# A minibinder for a PRELI/MSF1 domain-containing protein from Rhabditida

Target sequence: MRLWESPSHVFPYSFEQVAAAFWDRYPNSKAQHILSEDVIERRIEGDQIITKKLIVKKGATFMKSVPRWMSKLANIQVVPTLEESIYDRETRTLTTYTRNISCISMVNVHERCVYKPNESRWGESGIIPEQRTNLERAVWVDVNYGRINSLIERFLVMSFRKSVKKTVIGLTEKLEEKLVI

Starting binder sequence: MKKLKKLLYKIFGKKTAKKVLKIVIKLGKKYLKSGDEKKFREKLADKLFAVKDKTIDKIVKVAVKEFKQ

In silico complex, binder last:
Amino acid sequence: MRLWESPSHVFPYSFEQVAAAFWDRYPNSKAQHILSEDVIERRIEGDQIITKKLIVKKGATFMKSVPRWMSKLANIQVVPTLEESIYDRETRTLTTYTRNISCISMVNVHERCVYKPNESRWGESGIIPEQRTNLERAVWVDVNYGRINSLIERFLVMSFRKSVKKTVIGLTEKLEEKLVI
Amino acid sequence: MKKLKKLLYKIFGKKTAKKVLKIVIKLGKKYLKSGDEKKFREKLADKLFAVKDKTIDKIVKVAVKEFKQ
């Protein structure tokens, strides 16, 4: 199995603004691969709001190209995913866990995002601190396909890295939209 | 850390094992030196959120032993 961690990203918005945009992040111009988004569970536990969503995504046929040696993966038309989000008012964190729930005998892609207030030391460069939000993202890719598991893991990680850039742009689009409205 | 390093390389391979080793050492310095094995496991499982509990327990057992010696 293979781990990839993105560089930390900083949104020039408060934690509460980013969390609100996260809830409404779909649809957006960078997320056309999302076929459906459904809340299947939501509960409140103290200062936490815990939400489970079923998000159905277009499969590998949406990707620009898939190598022939990945033919079983290339035939996947849709990818149902489960997203669990934990919004904590006290700690001011939003933690999300996303995983595929189909084809789990061959491929498991597990993502975690953590959104929290920026703890940077702006006192060295500024008079008034700006409200900012950090995003930390990590993904684990575990493949049990056959002889070429590591090669498939590398390909899937590279595809994920490309999609992360679009995800950040899409969320920024929603942040700008909410501030206008 | 020789036994811990060997275990991680077997489980994850070279590149990922190096990243996991840094995580285990950082958490071990914070929680295992103070004897808080429960918190160490909790934080490790959080960082290794896709890794099965049996594998986490194996890593914890070896890490606890290595930090006590």

All structures and binding changes described here are computational predictions, not experimental observations.

## The binder's loop and third helix

A50Q is predicted to weaken binding relative to the template, the best design so far and for now the starting sequence. In the binder's loop, A50 rests against H110 and W140 of the target. With glutamine there, the model cannot place the binder reliably, so the new contacts are unknown. A plausible inference is that a longer, polar side chain fits poorly where a methyl group lies between two rings. The template keeps A50.

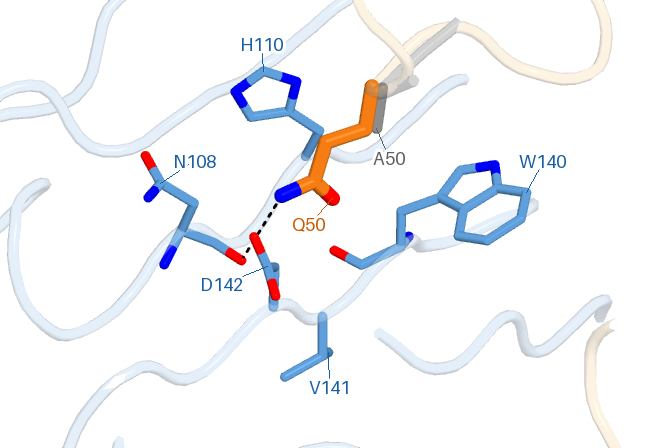
A50Q is shown near target residues H110, W140 and D142, with the old side chain in gray, the new one in orange and the target's residues in blue. These views use one predicted model apiece and draw its polar contacts as dashes; a bond that most other predictions lack is treated as absent in the text.

With the template as the baseline, D46N leaves predicted affinity about the same. D46, in helix 3 of the binder, forms a salt bridge and a backbone hydrogen bond with the target's R112. Asparagine, similar in size but neutral, keeps the hydrogen bond and gives up the salt bridge. The charge therefore seems to contribute little in this setting. The mutation is not retained.

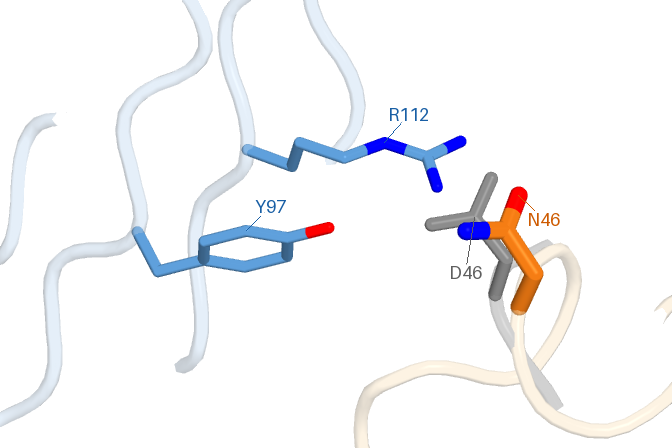
D46N is shown with target residues Y97 and R112.

Carrying E42K, the modelled complex appears about as stable as the template. Binder position 42 also lies in helix 3, but neither glutamate nor lysine makes a lasting contact with the target, which probably explains why even a charge reversal goes unnoticed. E42 stays.

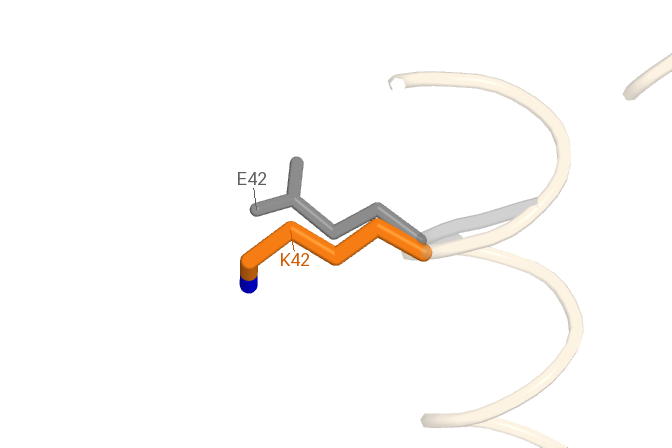
E42K is shown with the old binder laid onto the new pose and no target residue close enough to draw.

## Helices 1 and 2 at the target's N-terminus

F12R is expected to weaken binding. In helix 1 of the binder, F12 lies against the target's M1 and W140. Arginine trades those contacts for a salt bridge with the target's D142, while binder F49 picks up a contact with target V139. The gains apparently fail to repay the loss of nonpolar packing, perhaps because an exposed ion pair must compete with water. The template keeps F12.

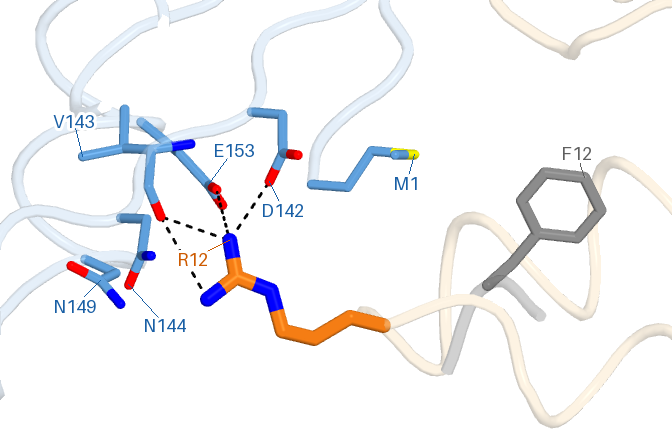
F12R is shown with the old binder laid onto the new pose, near target residues including M1, D142 and E153.

Against the template, T16V sharply lowers predicted affinity. T16, in helix 2 of the binder, hydrogen-bonds to the backbone of the target's L3 and touches W140. The valine variant has no dependable modelled position on the target. Valine has nearly the shape of threonine, with a methyl in place of the hydroxyl, so the result points to the hydrogen bond as an important anchor. T16 stays.

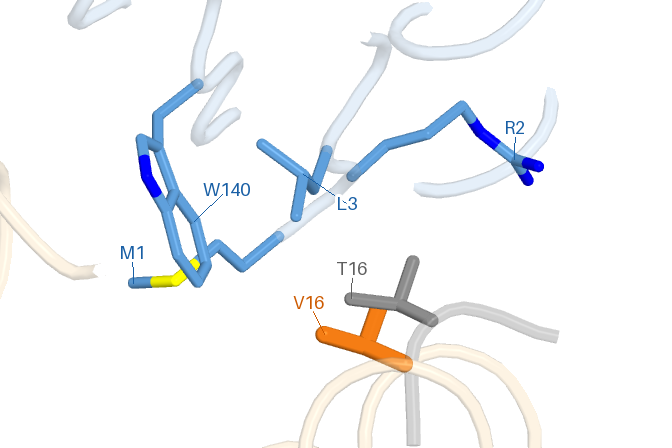
T16V is shown with target residues M1, R2, L3 and W140.

With K15E, the modelled complex appears more stable than the template. Lysine at this helix 2 position has no steady partner on the target, whereas glutamate forms a salt bridge with the target's R2. The likely benefit is that an idle positive charge becomes a complementary negative one, without sacrificing an existing contact. This variant becomes the template.

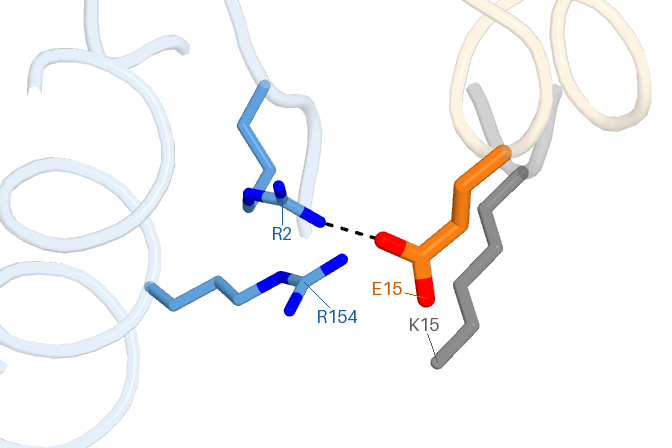
K15E is shown with target residues R2 and R154.

## The charged edges near R2 and R112

Y9V+K19L+D46E is predicted to improve binding. Binder position 9, in helix 1, makes no sustained target contact as either residue. In helix 2, K19 hydrogen-bonds to the backbone of the target's L3, while leucine only grazes that residue. In helix 3, E46 keeps the salt bridge with the target's R112 and, being one methylene longer than aspartate, lies against it, although the backbone hydrogen bond is lost.

Nearby, binder K47 no longer sits close to the like charge of R112 and instead pairs with the target's E5, and binder F49 gains contact with target V139. These shifts suggest a better seating of helix 3 and the loop, but this variant alone cannot divide the credit among its mutations. All three enter the template.

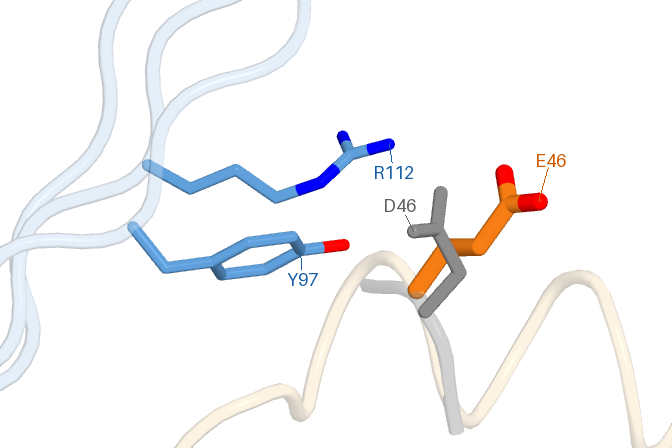
D46E is shown with target residues Y97 and R112.

Relative to this template, E15K lowers computed affinity. Restoring the binder's lysine removes the salt bridge with the target's R2 and puts two positive charges close together. The result agrees with the earlier, opposite substitution and supports a preference for negative charge here. E15 is retained.

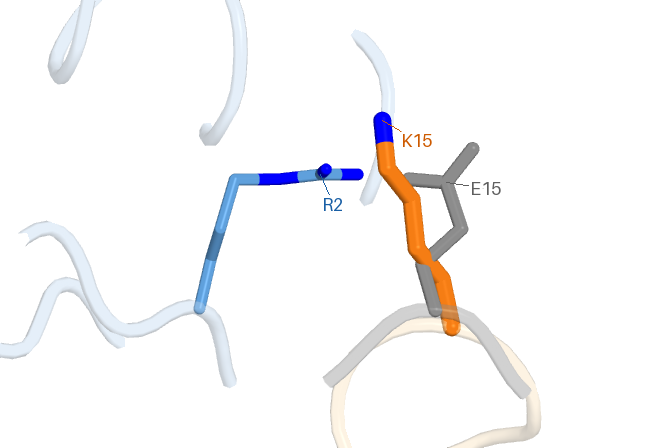
E15K is shown with target residue R2.

Carrying E46D, the modelled complex appears far less stable than the template. The binder's aspartate still forms a salt bridge with the target's R112 and recovers the backbone hydrogen bond, but the packing against R112 disappears, as does the contact between binder F49 and target V139. This reversion isolates position 46 and shows that glutamate matters to the prediction in the current sequence. Since aspartate and asparagine performed alike earlier, reach and packing are a likelier explanation than charge alone. E46 stays.

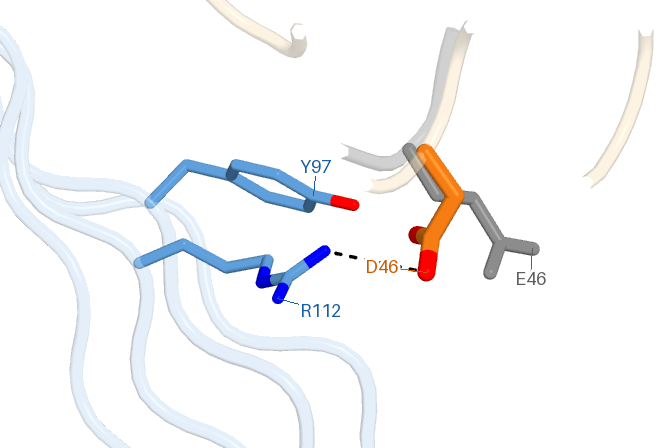
E46D is shown with target residues Y97 and R112.

## The surface around W140

T16M is predicted to weaken binding greatly. In the current template, the binder's T16 touches the target's W140 and hydrogen-bonds to the backbone of M1. Methionine lies against W140 and R2 but makes no such bond. Valine and methionine differ in length and branching, yet both lack a hydroxyl and both fare poorly, which strengthens the inference that this position needs to bond to the target's backbone. The template keeps T16.

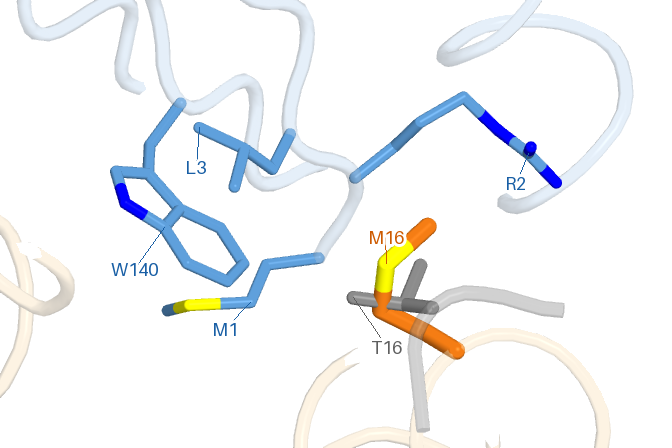
T16M is shown with target residues M1, R2, L3 and W140.

With the template as the baseline, F12M holds predicted affinity roughly level. Methionine preserves this binder position's contacts with the target's M1 and W140. Elsewhere, binder L19 settles against target L3, and binder E46 loses its salt bridge with target R112. Taken with F12R, this suggests that position 12 needs a sizeable nonpolar side chain, though not necessarily a ring. With no clear gain, F12 stays.

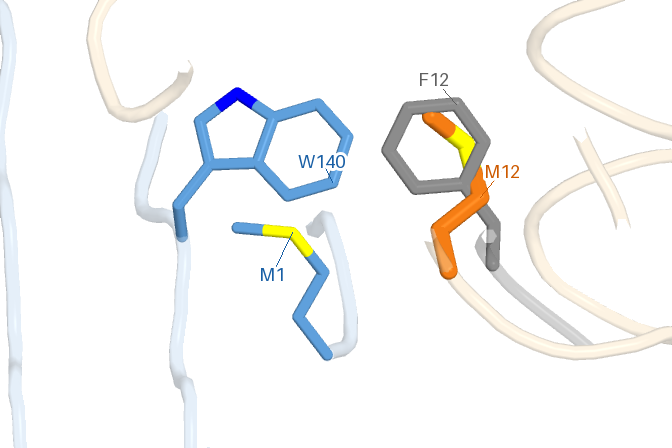
F12M is shown with target residues M1 and W140.

With F49E, the modelled complex appears much less stable than the template. From the binder's loop, F49 covers a broad patch of the target's strands: Y97, H110, E111, R112, A138, V139 and W140. The model finds no trustworthy arrangement for the glutamate variant. Losing the ring probably removes the centre of the packing, and a carboxylate would be costly to shield from water, even with R112 nearby. F49 is retained.

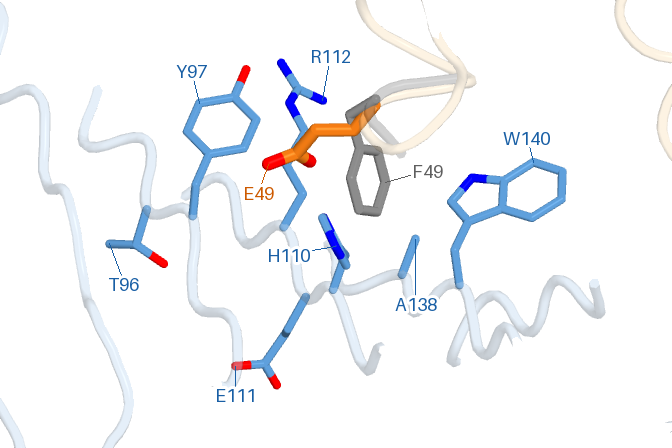
F49E is shown with the variant laid onto the earlier design's pose, among target residues including Y97, H110, R112 and W140.

## Helices 2 and 3 and the neighbouring loops

K47R is expected to improve binding. In helix 3 of the binder, both lysine and arginine form a salt bridge with the target's E5 and a backbone hydrogen bond with W140. The visible difference is in the binder's loop, where V51 regains contact with W140. Arginine's broad guanidinium group may hold E5 in a geometry that seats the loop better, although the contacts do not establish this. The variant becomes the template.

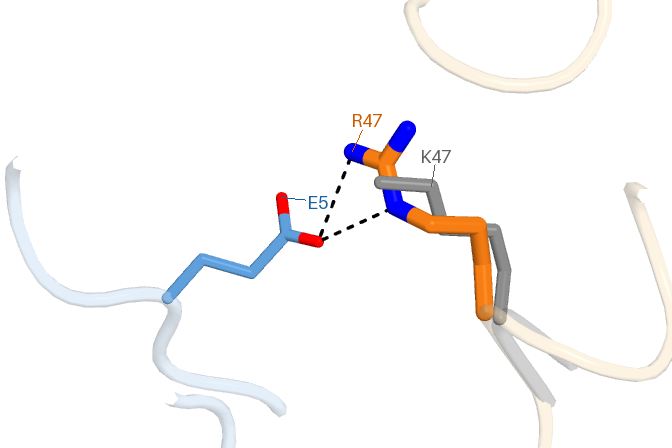
K47R is shown with target residue E5.

Compared with the template, S34T+R47K+K52P greatly lowers predicted affinity. Binder loop positions 34 and 52 have no persistent target contacts before or after. At position 47, the firm interactions with the target's E5 and W140 fade to glancing ones. Binder E15 also loses the salt bridges it makes in the template with target R2 and R154, and binder F49 loses target V139.

Lysine at 47 engaged E5 well in the previous template, so the reversion may not explain everything. Proline restricts the backbone and could distort the adjoining loop, but its effect is not isolated. None of the mutations is kept.

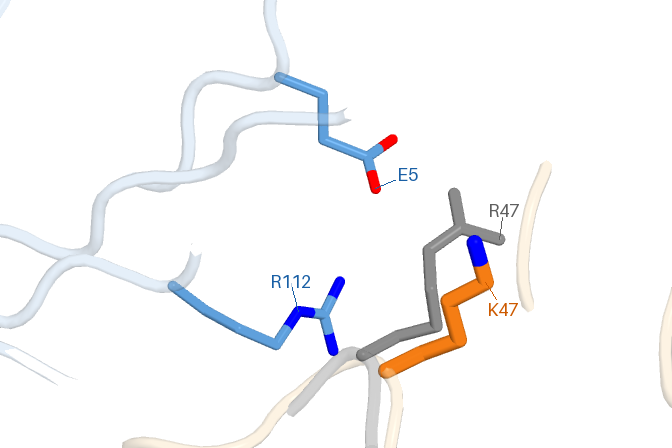
R47K is shown with target residues E5 and R112.

Carrying E15D+I23L+V51R, the modelled complex appears far less stable than the template. Before the change, binder E15 pairs with the target's R2 and R154, I23 in helix 2 brushes L3 and E5, and V51 rests on W140. Afterwards the binder's placement is too uncertain to assign contacts. Aspartate may fall short of the arginines, or a long, charged residue at 51 may disturb the packing around W140, and the leucine cannot be excluded either. The template is unchanged.

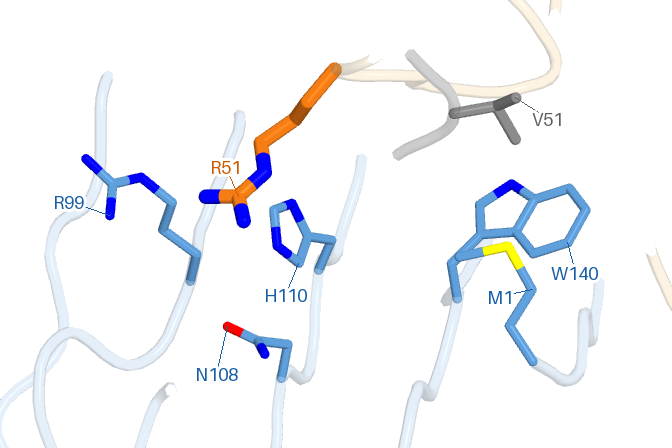
V51R is shown with the variant laid onto the earlier design's pose, near target residues including R99, H110 and W140.

K26R is predicted to weaken binding. This position in the binder's helix 2 stays positively charged and makes no stable target contact as either residue, so the contacts do not explain the result. K26 stays.

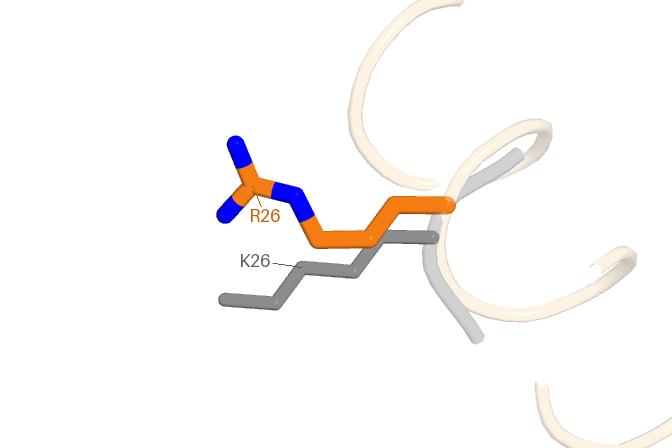
K26R is shown with no target residue close enough to draw.

Measured against the template in the model, L48F+F49Y+A50L lowers affinity by a wide margin. In the template's loop, L48 touches the target's W140, F49 spans the strand patch, and A50 meets H110 and W140. The variant cannot be positioned with any certainty. Every mutation enlarges a side chain, and tyrosine adds a hydroxyl that needs a partner, so crowding is a reasonable inference, though no single change can be blamed. The loop is left as it was.

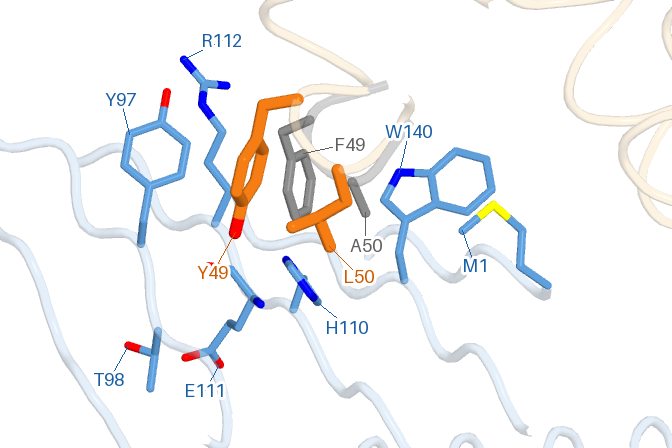
F49Y and A50L are shown with the variant laid onto the earlier design's pose, near target residues including Y97, H110, R112 and W140.

## The interface as a whole

The best design overall is Y9V+K15E+K19L+D46E+K47R. It is predicted to bind far better than the starting design, and its interface is modelled with confidence.

Final binder sequence: MKKLKKLLVKIFGKETAKLVLKIVIKLGKKYLKSGDEKKFREKLAERLFAVKDKTIDKIVKVAVKEFKQ

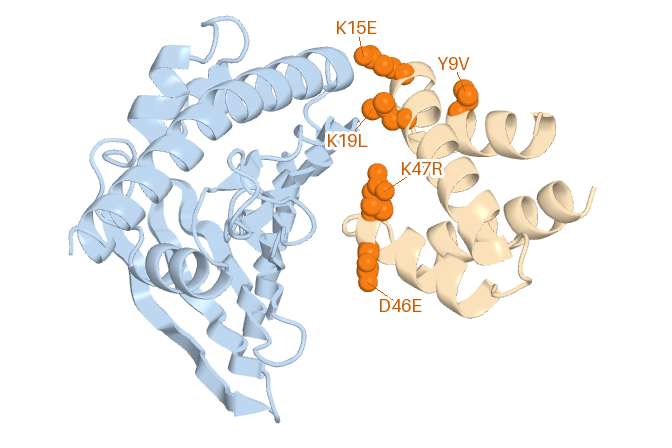
The whole final complex is shown with the target in pale blue, the binder in pale orange and the side chains that differ from the start as orange spheres.

The predictions favor a binder that surrounds the target's W140, here using F12, T16, V20 and the loop from L48 to V51. Position 49 is best served by phenylalanine spread across the target's strands, position 50 by a small residue, and position 12 by a large nonpolar one, either phenylalanine or methionine. Position 16 favors threonine, whose hydroxyl can bond to the backbone of the target's N-terminus.

Around this core, the predictions favor glutamate at binder position 15, facing the target's R2 and R154, and arginine at 47, facing E5. They also prefer glutamate to aspartate at 46, although its contact with the target's R112 is not a steady feature of the final model. They argue against lysine at 15, a charged replacement for either F12 or F49, loss of the hydroxyl at 16, and added bulk across the loop beside W140.